# Side-chain changes in a nanobody against a DUF2007 protein

The starting design was a 113-residue nanobody (VHH) for which the model found no reliable way of sitting on the target, a DUF2007 domain-containing protein from Flavobacteriales. Every structure and binding outcome described here was computed, not measured.

Target sequence, possibly one domain of the protein: MSELVILLQSSYLYEIEIAKSKLASRDIPSYVKNEFVNNVAVFPMSQNYVLVVSENDLEEAKKILEEDDSVDESEML

Starting nanobody: QVQLVESGGGLVQPGRSLRLSCAASGYSFAFINHAWYRQAPGKQRELVASIDKKGTTNYADSVKGRFTISRDNGKNTVYLQMNSLKPEDTAVYYCNVFGTDYWGQGTQVTVSS

Folding the sequences together gives this model.
Amino acid sequence: MSELVILLQSSYLYEIEIAKSKLASRDIPSYVKNEFVNNVAVFPMSQNYVLVVSENDLEEAKKILEEDDSVDESEML
Amino acid sequence: QVQLVESGGGLVQPGRSLRLSCAASGYSFAFINHAWYRQAPGKQRELVASIDKKGTTNYADSVKGRFTISRDNGKNTVYLQMNSLKPEDTAVYYCNVFGTDYWGQGTQVTVSS
Repeated sequence: MSELVILLQSSYLYEIEIAKSKLASRDIPSYVKNEFVNNVAVFPMSQNYVLVVSENDLEEAKKILEEDDSVDESEML
Repeated sequence: QVQLVESGGGLVQPGRSLRLSCAASGYSFAFINHAWYRQAPGKQRELVASIDKKGTTNYADSVKGRFTISRDNGKNTVYLQMNSLKPEDTAVYYCNVFGTDYWGQGTQVTVSS
């Protein structure tokens, strides 16, 4: 059984939803976790969305997300 | 498997500097936000500094101007440069994936004259 590993973290749900949709279009399952800062006396009130994938899919998932970030800068020049 | 391994702690005199490193593996380092926390004996763990995936930093007031968090995505490593150290900086320093329960084992920093 493969473990789930962290792929992407964002304060914005829309960024997570876009990434999840890209992965789904390439048949890579992904799962969203809402995270709070753990068990300190004062809980921070920040949004913290974490997208996880199977460790077996991690490298392919990383490549899919990097396609937009790196290619856009290249193509403009 | 997520792993965070801190190093660079030690015993130093007040006014000196240390550089902590956090070597990360098992996750997508470049797309993740990272933080340094510290905990002194008998006290609550407190946020020291954070750095988001875009490189934006934030600091606790008690360390602002003295500590600098940075990241090297090519080495999957987060750094904490600690200058002008004071005895009250004495603590175990933990690397953390910000907002999650993924923590390193910690590295001891002791500042004593």

Residues are numbered sequentially along each chain, not by an antibody convention. Each candidate was built on the running best and compared with it.

## 1. A30R

The first candidate replaced A30 in the nanobody's CDR1 with arginine. With the starting pose uncertain, the alanine had no assignable contacts. The candidate was more likely to bind, by the model, and became the running best. R30 formed a salt bridge with D69 on a target helix, suggesting that a long, positive side chain helped locate the loop by reaching an acidic patch.

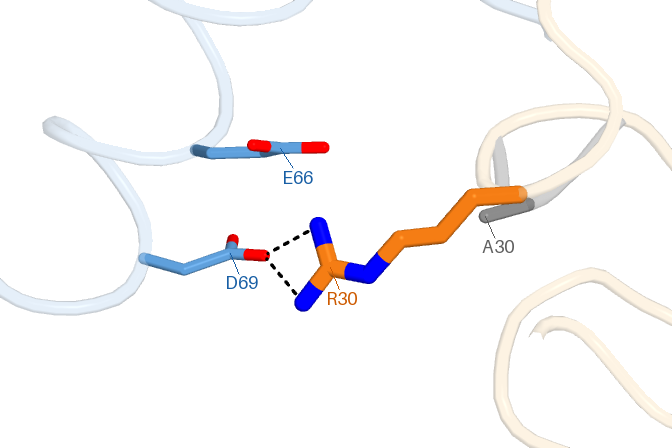
The A30R change near target E66 and D69, with the old side chain in gray, the new one in orange and target residues in blue. In every panel, a dashed line is a polar contact in that particular model; the text counts only contacts that most of the models share.

## 2. Y27I

Y27 in CDR1, which only grazed target I6 and L58, was changed to isoleucine. The candidate performed about as well as the running best in silico and was not kept. I27 brushed target L58 and K62, while the nanobody's I32 lost its packing on target I6. The aromatic ring seemed to contribute little in this pose.

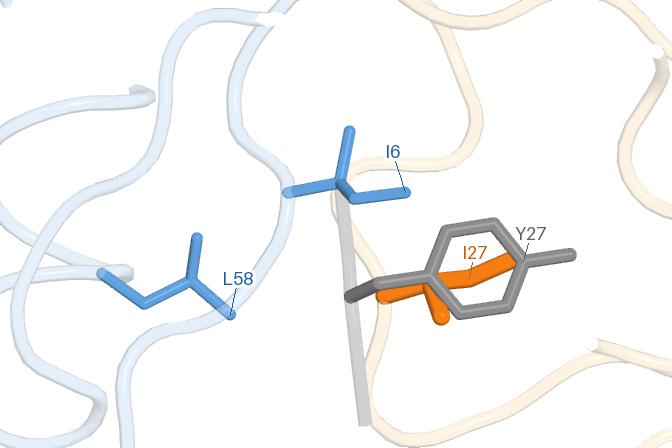
Position 27 with the Y27I change, beside target I6 and L58.

## 3. S28F

Phenylalanine replaced S28 in CDR1. The serine had made a main-chain hydrogen bond with I6 on a target strand, hydrogen-bonded to the backbone of target L7, and packed against L7 and the target's helical K62. This candidate underperformed in silico and was dropped. No dependable pose remained, probably because a ring could not fit where the two backbones came so close.

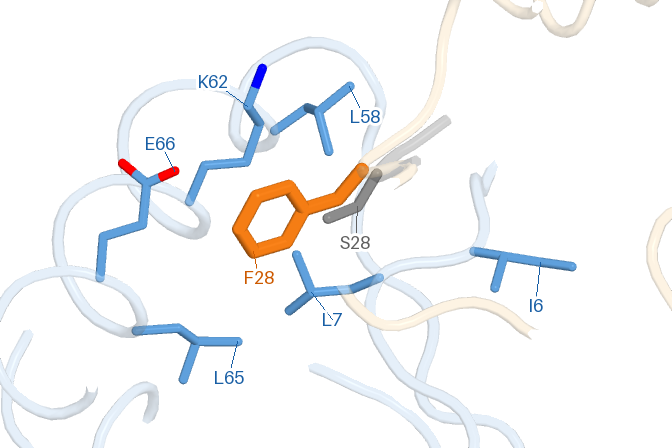
The S28F change among target I6, L7, L58, K62, L65 and E66.

## 4. N33L

N33 in CDR1 lay against Q9 on the target strand and hydrogen-bonded to it through its own backbone. It was changed to leucine. By the model, the result was less likely to bind, so asparagine stayed. The complex could no longer be placed with confidence. Leucine is similar in size but nonpolar, and may have been a poor neighbor for the glutamine.

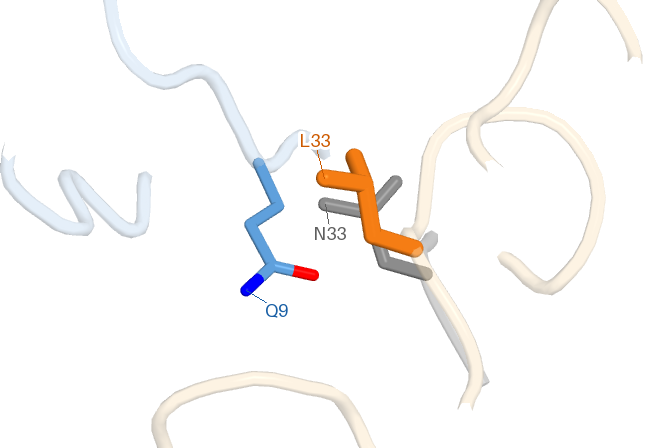
The N33L change next to target Q9.

## 5. Y27Q

Glutamine was tried in place of the nanobody's Y27, which lightly touched target I6 and L58. The modelled likelihood of binding was essentially unchanged, and the running best stood. Q27 skimmed the same residues, consistent with a peripheral position that tolerated a polar side chain.

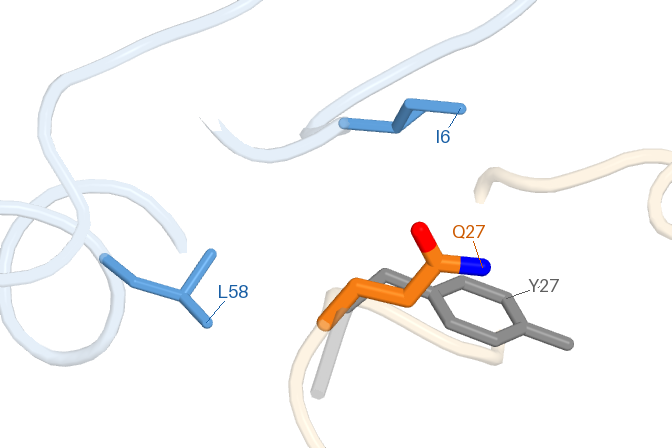
The Y27Q change, shown with target I6 and L58.

## 6. Y27L

The same tyrosine, with its faint contacts to target I6 and L58, was next changed to leucine. In silico this candidate was level with the running best, which was retained. L27 just reached target L58 and K62. Aromatic, aliphatic and polar residues had now fared alike here, presumably because none was buried enough to matter.

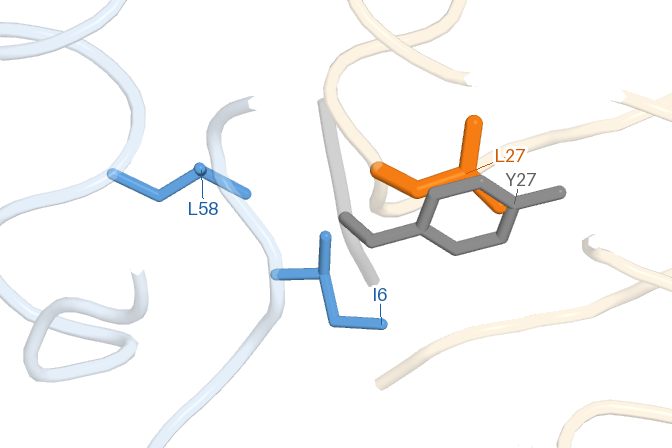
The Y27L change alongside target I6 and L58.

## 7. I32W and T100N

This candidate combined I32W in CDR1 with T100N in CDR3. I32 had packed against target I6, L8 and Q9, while T100 made glancing contact with target I6, Q9 and N48. The pair underperformed by a wide margin in silico and was discarded. The model gave no trustworthy pose. Tryptophan may have crowded the target strand, but the effects of the two changes could not be separated.

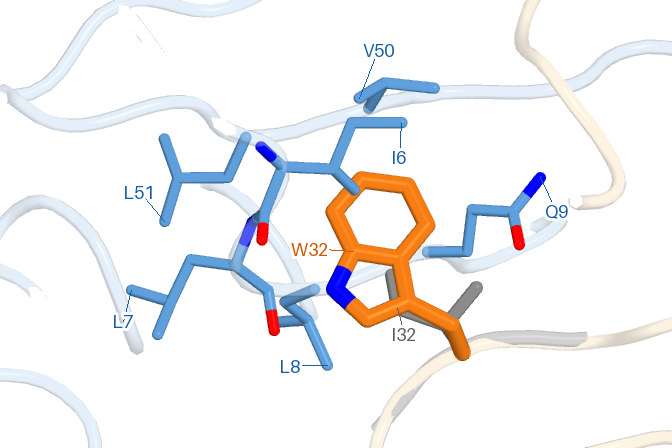
The I32W change, with the variant laid onto the earlier design's pose, near target I6, L7, L8, Q9, V50 and L51.

## 8. T100F

The nanobody's T100, loosely bordering target I6, Q9 and N48, was changed on its own to phenylalanine. The model judged this candidate less likely to bind, and it was set aside. Its placement on the target became uncertain. The threonine's light contacts evidently did not mean there was room for a rigid ring.

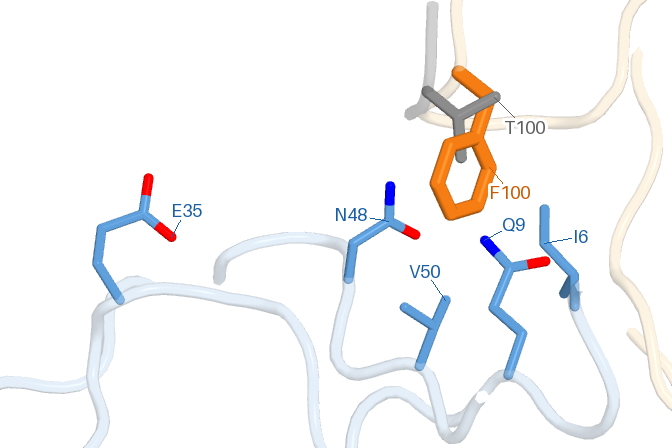
The T100F change near target I6, Q9, E35, N48 and V50.

## 9. S28A

Alanine replaced the nanobody's S28, removing the hydroxyl from a residue that hydrogen-bonded to the backbones of target I6 and L7 and packed against L7 and K62. The candidate strongly outperformed the running best in silico and took its place.

A28 kept the main-chain bond with I6 and both packing contacts. The bond to L7 disappeared, as did the salt bridge from nanobody R30 to target D69, so the contacts alone did not explain the gain. A methyl group may suit a tight, largely nonpolar niche better than either a hydroxyl, which is costly to strip of water, or a bulky ring.

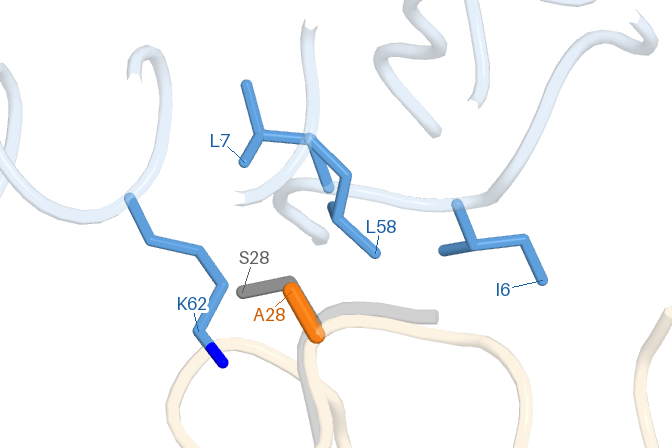
The S28A change beside target I6, L7, L58 and K62.

## 10. I32T

The nanobody's I32, resting on target I6, L8 and Q9, was changed to the smaller, more polar threonine. This candidate was about as likely to bind, by the model, and was not carried forward. T32 still packed against I6 and Q9 but no longer against L8, which suggested that the L8 contact was dispensable.

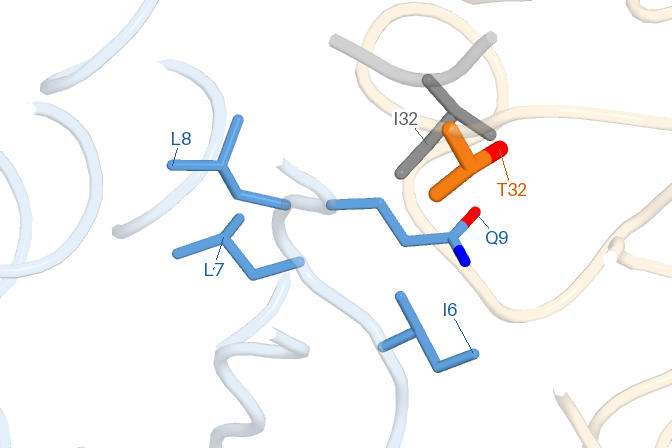
The I32T change with target I6, L7, L8 and Q9.

## 11. I32T and F98N

I32T was then paired with F98N in CDR3. I32 had packed against target I6, L8 and Q9, and F98 had leaned on target V42 while hydrogen-bonding to Q9 through its own backbone. Together the changes outperformed the running best in silico, and both were carried forward.

The nanobody shifted on the target. N98 kept the backbone bond to Q9 without the V42 contact, and T32 only brushed I6 and Q9. Elsewhere in CDR3, T100 now packed against target I6, and Y102 hydrogen-bonded to the I6 backbone. Since I32T alone had been neutral, the gain probably came from F98N, by itself or in combination. Removing the ring may have let CDR3 settle against the target strand.

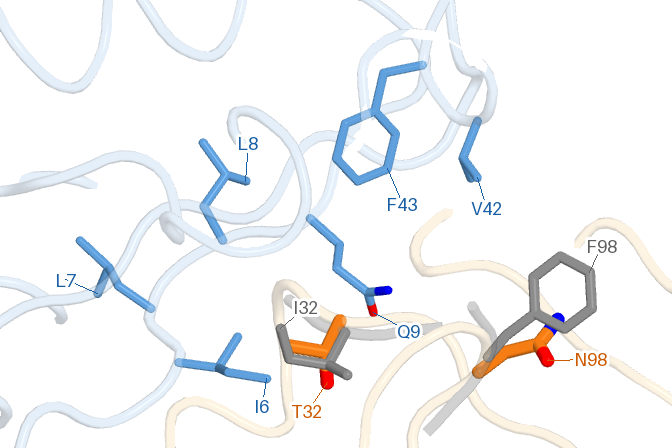
The I32T and F98N changes near target I6, L7, L8, Q9, V42 and F43.

## 12. G26N

G26 in CDR1, in marginal contact with target V5 and L58, was changed to asparagine. Binding became less likely, by the model, and glycine was retained. N26 grazed the same residues, but contacts moved elsewhere. The nanobody's T100 and Y102 lost their packing and hydrogen bond, respectively, with target I6. T100 met target F36 instead, and nanobody V2 packed against I6. Glycine may have permitted a loop shape that supported the earlier arrangement.

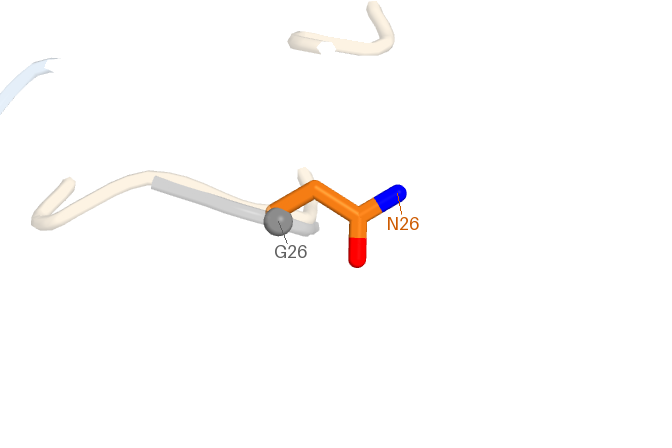
The G26N change, with no target residue close enough to be drawn.

## 13. A28Y

Tyrosine replaced the nanobody's A28, which shared a main-chain hydrogen bond with target I6 and nestled against L7 and K62. The candidate was far less likely to bind, by the model, and was rejected. As with phenylalanine, no well-defined pose emerged, strengthening the inference that this niche held only a very small side chain.

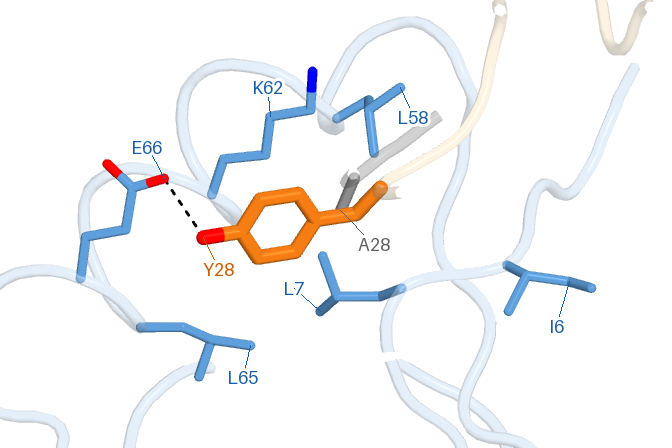
The A28Y change among target I6, L7, L58, K62, L65 and E66.

## 14. T100K

The nanobody's T100, by now packed against target I6, was changed to lysine. In silico the candidate underperformed markedly, leaving the running best in place. K100 formed a salt bridge with target E35, but the pose shifted. The backbone bond from nanobody G99 to target N48 was lost, along with the bond from nanobody Y102 to target I6. The new charge pair apparently did not make up for displacing CDR3, and, like phenylalanine, lysine may have been too large here.

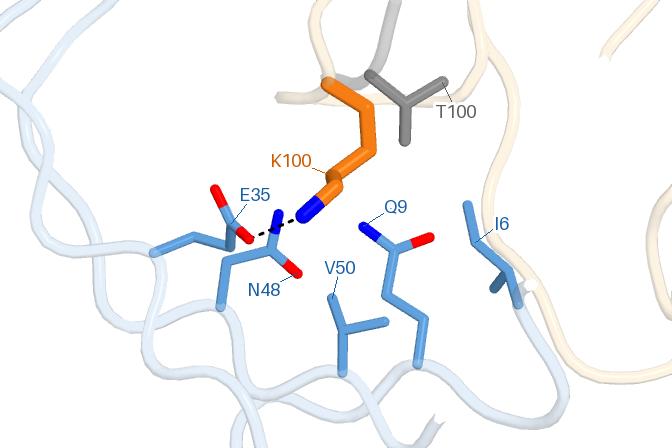
The T100K change near target I6, Q9, E35, N48 and V50.

## 15. N33M

Methionine was substituted for the nanobody's N33, which packed against target Q9 and bonded to it through the backbone. This candidate underperformed in silico and was not adopted. M33 preserved the hydrogen bond but lost the packing. Together with the leucine result, this suggested that a compact polar residue fitted beside Q9 better than a hydrophobic one.

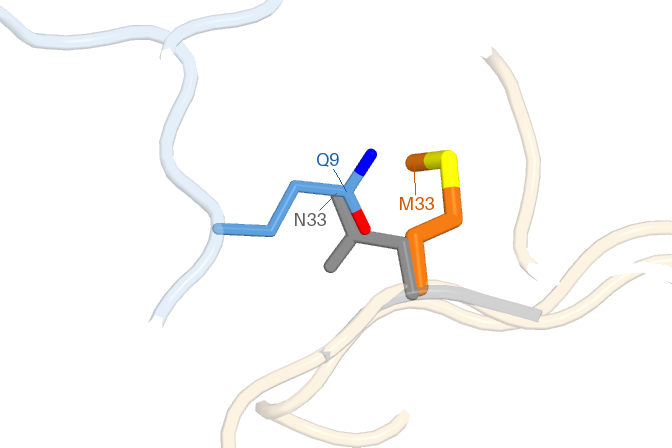
The N33M change beside target Q9.

## 16. N33K and K53Y

This candidate joined N33K in CDR1 with K53Y in CDR2. N33 had packed against and hydrogen-bonded to target Q9. K53 had lain on target L8, hydrogen-bonded to the Q9 backbone and formed a salt bridge with E15 on a target helix. The model found the candidate much less likely to bind, and neither change was kept. It had no credible pose. Tyrosine could not reproduce the salt bridge, and lysine may have been too long at position 33, but neither change was tested alone.

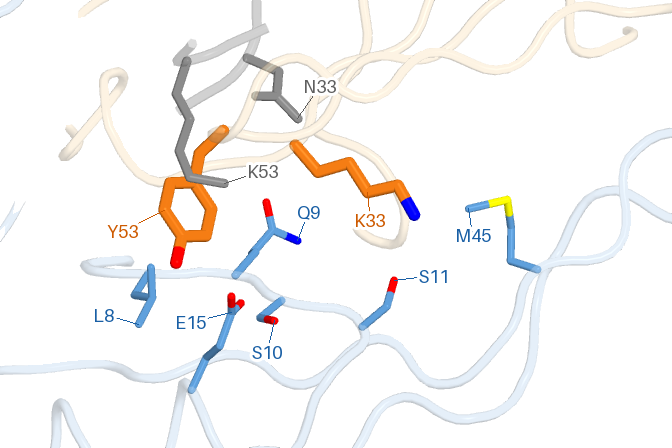
The N33K and K53Y changes near target L8, Q9, S10, S11, E15 and M45.

## The resulting design

Candidate 11, carrying S28A, A30R, I32T and F98N, was the best overall. It far outperformed the starting design in silico and had a confidently predicted interface.

Final nanobody: QVQLVESGGGLVQPGRSLRLSCAASGYAFRFTNHAWYRQAPGKQRELVASIDKKGTTNYADSVKGRFTISRDNGKNTVYLQMNSLKPEDTAVYYCNVNGTDYWGQGTQVTVSS

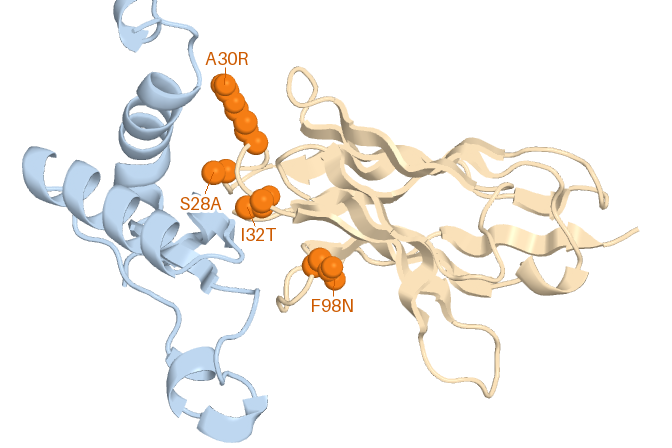
The whole final complex, with the target in pale blue, the nanobody in pale orange and side chains that differ from the start as orange spheres.

## What the predictions favor

The predictions favored a binder that hydrogen-bonded along the target strand from I6 to Q9. The nanobody's A28 paired its backbone with target I6, and F31 did so with Q9 while packing against target L8, L65 and E66. The backbones of nanobody N33 and N98 also bonded to Q9, and that of G99 to target N48. Nanobody Y27, T100 and Y102 covered I6, with Y102 also bonding to its backbone.

Positive side chains met the target's acidic helices. In the final model, nanobody R30 paired with target E66 and D69, and nanobody K53 with target E15. The value of K53 was not isolated, and F31, G99 and Y102 were never varied.

Near the strand, the predictions favored compact nanobody residues: glycine at 26, alanine at 28, asparagine at 33, threonine at 100, and asparagine at 98 alongside threonine at 32. Position 27 was permissive in the earlier pose. They disfavored aromatic rings at 28, hydrophobic replacements at 33, and large side chains at 100, even one that gained a salt bridge.